Interviewer: The target is a helix-turn-helix protein from Bacillota: MYCYPRLRDLREDQDMTQAEVGCLLGTTQQQYYKYEKGIQEIPAHHLIVLADYYHVTVDYLLGRDTKNL

The starting nanobody, numbered sequentially, is: QVQLQESGGGLVQPGGSLRLSCTASESIDSFLIVGWYRQISGKERELVARIIIALGKTDYSDSVKGRFTITRDNTKNTVYLQMNSLKRGDTAVYYCNALVVEDEEASRIWGQGTQVTVSS

Designer: Every structure and binding outcome here is computed, and none is measured.

Interviewer: Binder L55 in CDR2 rests on target E20 and C23, and V101 in CDR3 on target H45. Would ordering L55F+V101A give me a better binder?

Designer: No, a far worse one is predicted, with no reliable binding arrangement. Phenylalanine may crowd its site, or alanine may leave a gap.

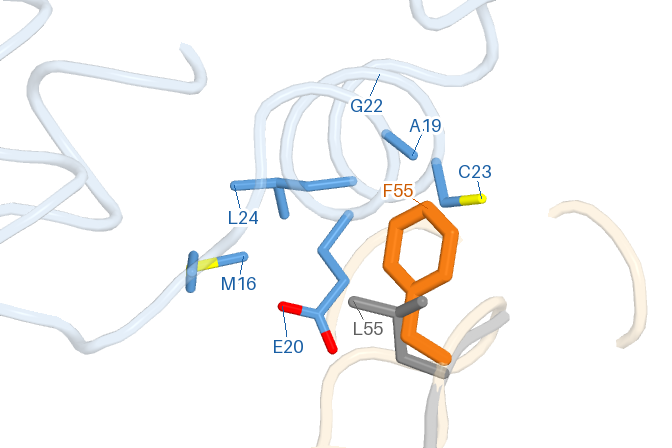
L55F is overlaid on the parent's pose near target E20 and C23, with the old side chain gray, the new orange and target residues blue. Dashes in these pictures mark polar contacts in a single prediction; the discussion ignores those that don't recur across predictions.

Interviewer: In CDR1, L32 contacts target V49. True or false: L32V would boost affinity.

Designer: True, predicted affinity goes up, and this becomes the parent. Valine only grazes target L24 and V49, so the contacts don't explain the gain.

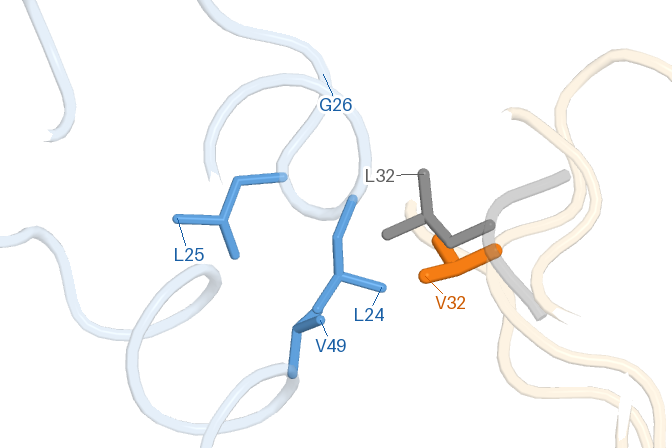
L32V is shown beside target L24 and V49.

Interviewer: Binder V34 has no steady target contact, while I52 in CDR2 lies against target L24 and Y53. Is binding lost with V34I+I52F?

Designer: Yes, predicted binding declines. I34 makes no lasting contact, F52 keeps only target Y53, and binder I33 loses target L24 and Y53. The ring may displace its neighbors, outweighing new hydrogen bonds from binder R50.

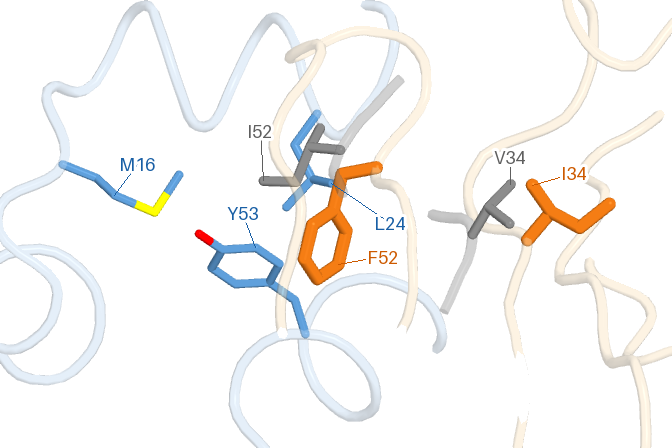
V34I+I52F is shown with target M16, L24 and Y53.

Interviewer: Binder D59 brushes target Q14 and Y53, and E105 brushes target H45. Is D59W+E105T an upgrade over the parent?

Designer: No, it's a predicted downgrade. Tryptophan finds no steady partner, and threonine still grazes target H45. Binder K57 even gains a salt bridge to target E20, so the cause is unclear.

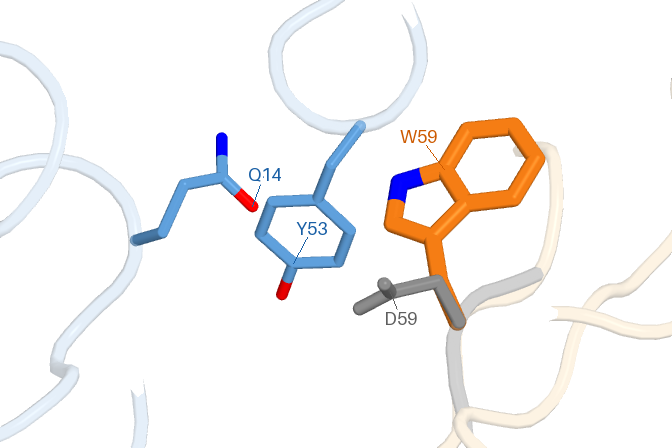
D59W is shown near target Q14 and Y53.

Interviewer: Binder I52 touches target L24 and Y53, while K57 touches target M16 and hydrogen-bonds to that same tyrosine. Does I52E+K57E compromise recognition?

Designer: Yes, severely in the prediction, which finds no convincing pose. Burying a carboxylate against leucine is probably costly, and both glutamates may repel target E20.

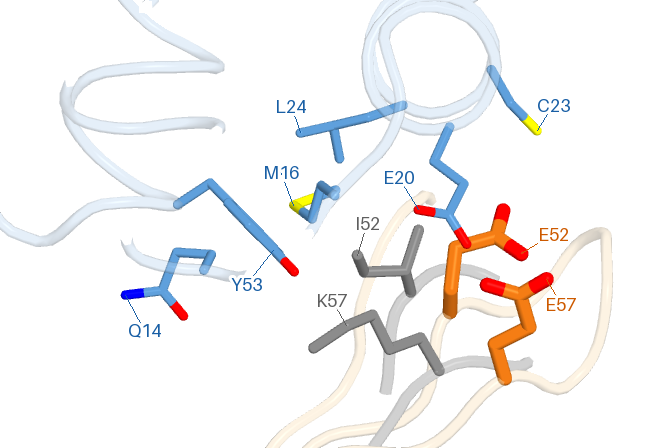
I52E+K57E is shown with target M16, E20, L24 and Y53.

Interviewer: In CDR3, L99 sits against target V49 and D52. Would ordering L99Y give me a better binder?

Designer: No, a much worse one is expected. No dependable pose emerges, suggesting too little room for a rigid ring against this helix.

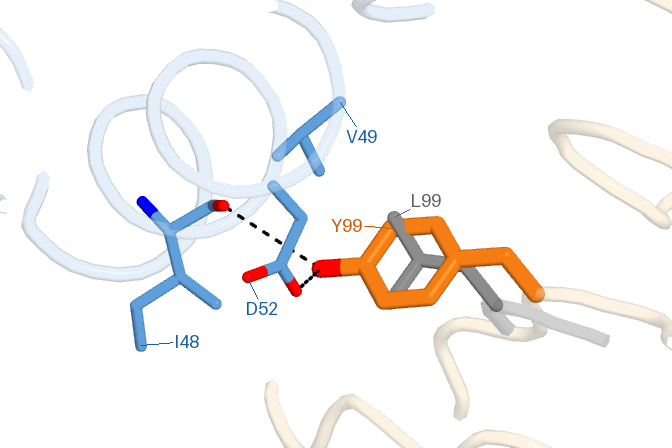
L99Y is shown beside target I48, V49 and D52.

Interviewer: Binder I52 meets target L24 and Y53, and L99 meets target V49 and D52. True or false: I52Y+L99D would boost affinity.

Designer: False; computed affinity goes down. The pose shifts, with Y52 keeping both partners and D99 holding neither. Aspartate probably suits neither the nonpolar valine nor the target's own aspartate.

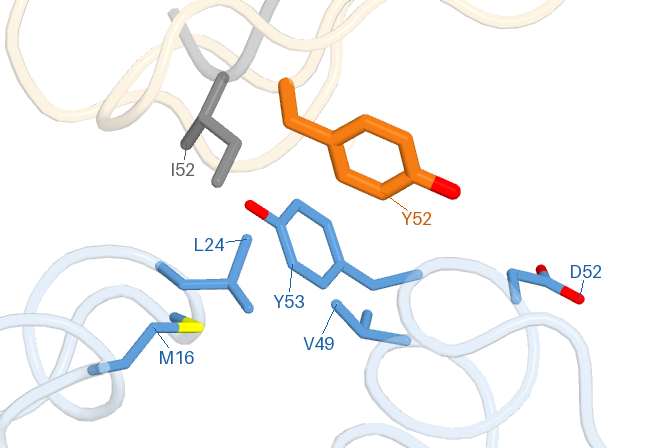
I52Y is shown with target L24, D52 and Y53.

Interviewer: Binder R50 leans on target Y53 and hydrogen-bonds to its backbone, while R108 forms a salt bridge with target D52. Is binding lost with R50P+R108L?

Designer: Yes, predicted binding falls sharply, leaving no trustworthy pose. Neither new side chain can make those polar bonds, and proline may also distort its strand.

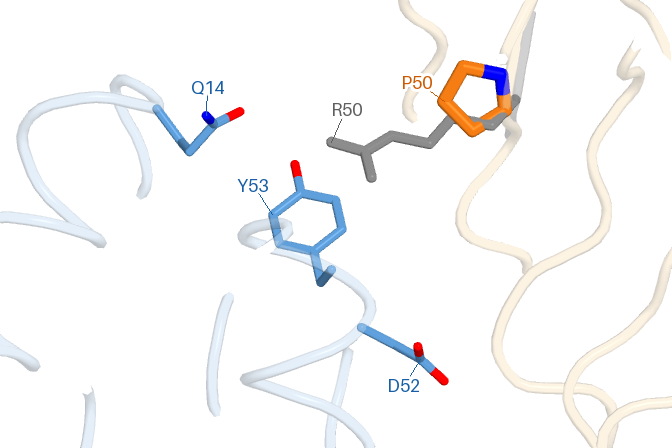
R50P is overlaid on the parent's pose near target D52 and Y53.

Interviewer: Binder V32 skims target L24 and V49, and D59 skims target Q14 and Y53. Is V32K+D59Y an upgrade?

Designer: No, it's modelled as a downgrade. K32 lies against target V49, and Y59 has no steady contact. A charge beside that nonpolar patch may cost something, though either mutation could be responsible.

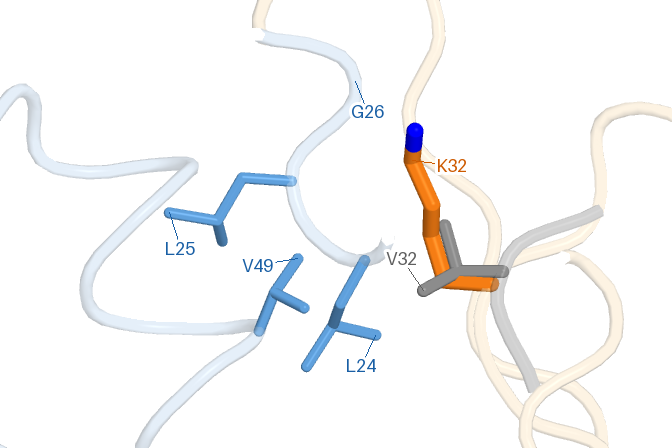
V32K is shown near target L24 and V49.

Interviewer: Does R50W alone, replacing the arginine bonded to the backbone of target Y53, compromise recognition?

Designer: Yes, predicted recognition suffers. Tryptophan touches target Y53 and H55 but loses the hydrogen bond, which seems to matter more than added bulk.

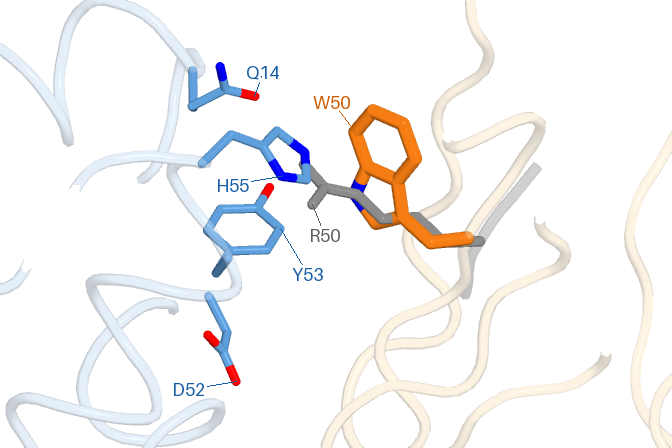
R50W is shown with target D52, Y53 and H55.

Interviewer: Binder L99 contacts target V49 and D52, while E105 hardly reaches target H45. Would ordering L99F+E105G give me a better binder?

Designer: No, it's predicted to be far worse, with no credible pose. Glycine may loosen the loop, but the resemblance to L99Y points toward crowding by the ring.

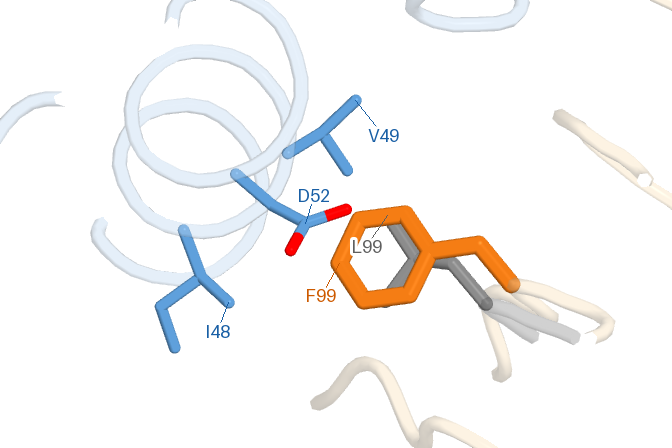
L99F is shown beside target I48, V49 and D52.

Interviewer: Binder I33 and I52 both rest on target L24 and Y53. True or false: I33E+I52L would boost affinity.

Designer: False; expected affinity drops steeply, and the binder has no reliable placement. Leucine is a conservative change, so I suspect the charge beside a hydrophobic patch, though nothing isolates it.

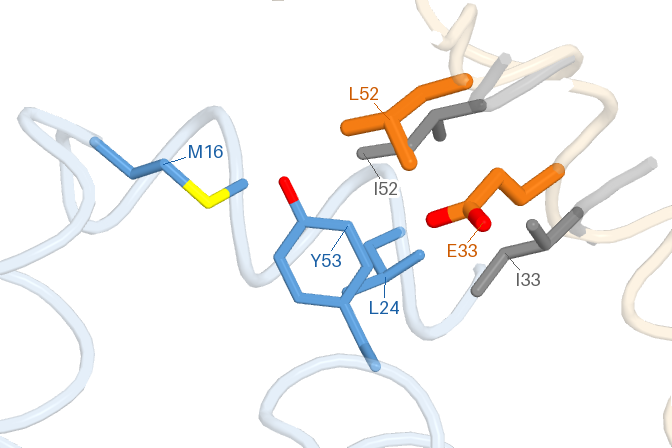
I33E+I52L is shown with target M16, L24 and Y53.

Interviewer: Binder G56 has no steady contact, and R108 lies against target D52 in a salt bridge. Is binding lost with G56D+R108Y?

Designer: No, predicted binding is gained, and both mutations join L32V in the parent. Y108 hydrogen-bonds to target D52 and also covers target I48, while D56 has no steady partner. Binder I33 and I52 lose target L24. Tyrosine may help by combining packing with a polar bond, but the credit belongs to the pair.

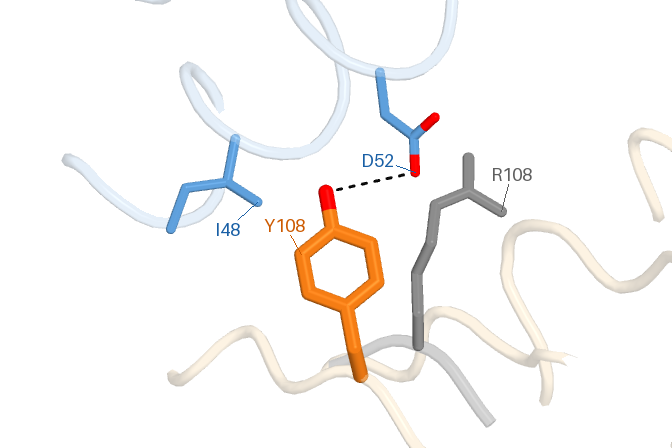
R108Y is shown beside target I48 and D52.

Interviewer: Binder V32 now rests on target V49, and Y108 on target I48 and D52. Is V32T+Y108Q an upgrade?

Designer: No, it's a large predicted downgrade, without a convincing pose. Both mutations give up nonpolar surface, which plausibly weakens packing along this helix.

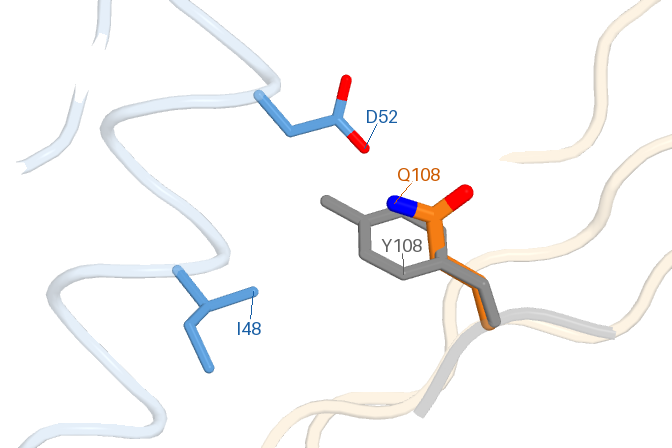
Y108Q is overlaid on the parent's pose near target I48 and D52.

Interviewer: Binder V32 touches target V49, while E104 touches target H45 and bonds to it through its own backbone. Does V32Y+E104S compromise recognition?

Designer: Yes, modelled recognition is badly compromised. Serine preserves both interactions with the histidine. Y32 reaches target L25 and V49, but binder Y108 loses its hydrogen bond to target D52. Bulk at position 32 may nudge the interface out of alignment.

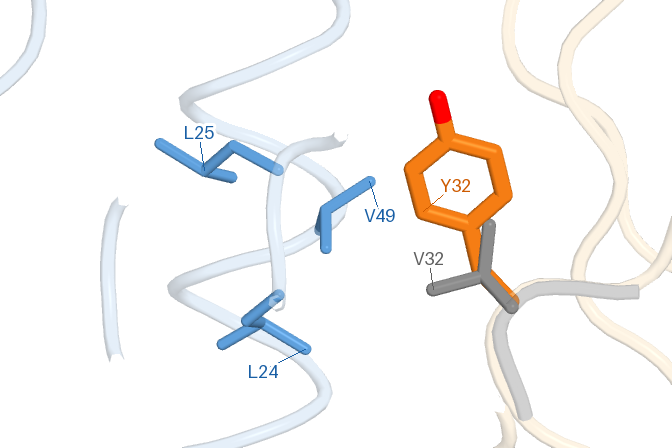
V32Y is shown with target L24, L25 and V49.

Interviewer: In this parent, I33 contacts target D52, and I52 contacts target Y53. Would ordering I33T+I52F give me a better binder?

Designer: Yes, a better one is predicted, and it becomes the parent. F52 spans target L24, D52 and Y53, while T33 has no steady contact. Binder L55 gains target L24, though L99 leaves target V49 and D52. Since I52F fares worse alongside V34I, the smaller threonine may make room for the ring, but the parents differ too.

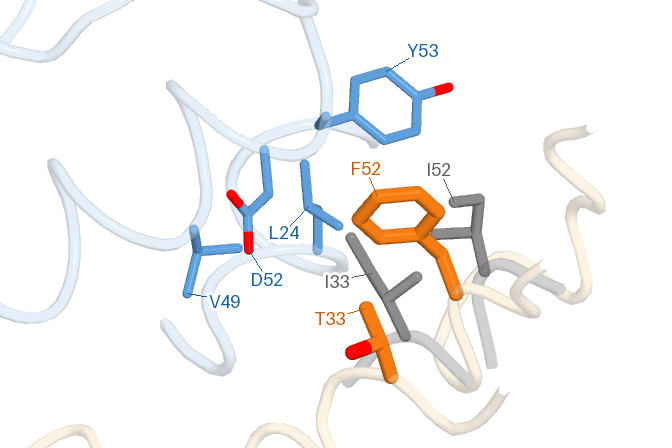
I33T+I52F is shown with target L24, V49, D52 and Y53.

Interviewer: Binder V32 still contacts target V49, and D59 now hydrogen-bonds to target H55. True or false: V32T+D59R would boost affinity.

Designer: False; predicted affinity goes down. Threonine keeps its contact, while arginine lies on target Y53 and gives up the hydrogen bond. That loss, or added polarity at position 32, may be the cost.

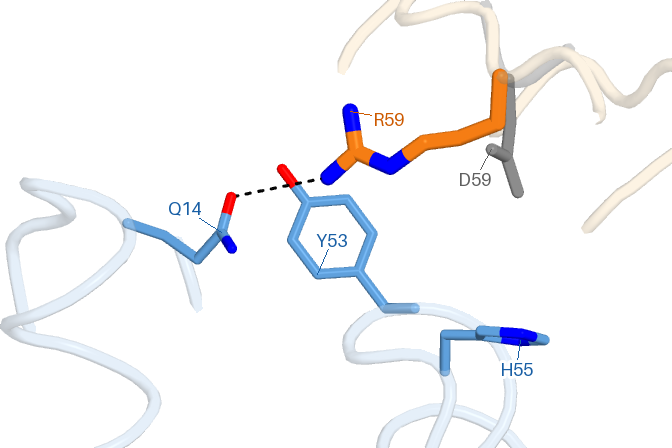
D59R is shown near target Q14, Y53 and H55.

Interviewer: Which design is best overall?

Designer: The one carrying L32V+I33T+I52F+G56D+R108Y, with a confidently modelled interface and far better predicted binding than the start: QVQLQESGGGLVQPGGSLRLSCTASESIDSFVTVGWYRQISGKERELVARIFIALDKTDYSDSVKGRFTITRDNTKNTVYLQMNSLKRGDTAVYYCNALVVEDEEASYIWGQGTQVTVSS

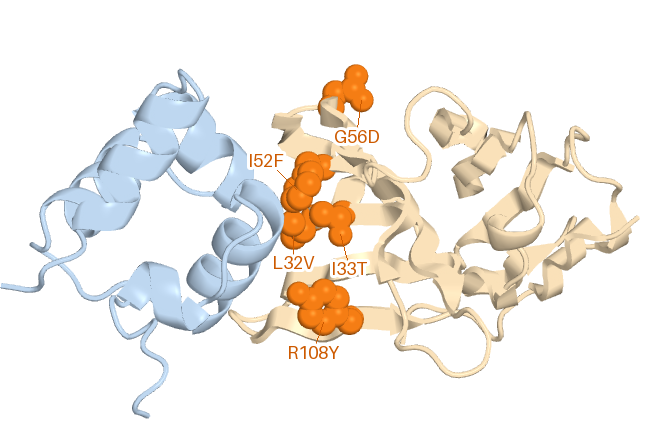
The final complex shows the target pale blue and the binder pale orange, with mutated side chains as orange spheres.

Interviewer: What does this target want from a binder?

Designer: The predictions favor closely fitted nonpolar packing bordered by polar bonds. In CDR2, F52 and L55 cover target L24 and Y53, with phenylalanine favored in the company of T33. Around them, binder R50 pairs with target D52, K57 hydrogen-bonds to target Y53, and D59 to target H55.

In CDR3, they favor tyrosine at 108, reaching target I48 and D52, and leucine at 99 against target I48. Binder V101, A106 and the backbone of E104 hold target H45. In CDR1, a compact valine at 32 suits target V49.

They disfavor rings at binder position 99 and replacing R50. Designs with acids at 33, 52, 57 or 99, large or polar residues at 32, or bulky ones at 59 also fare worse, though those warnings come from paired mutations and are less certain.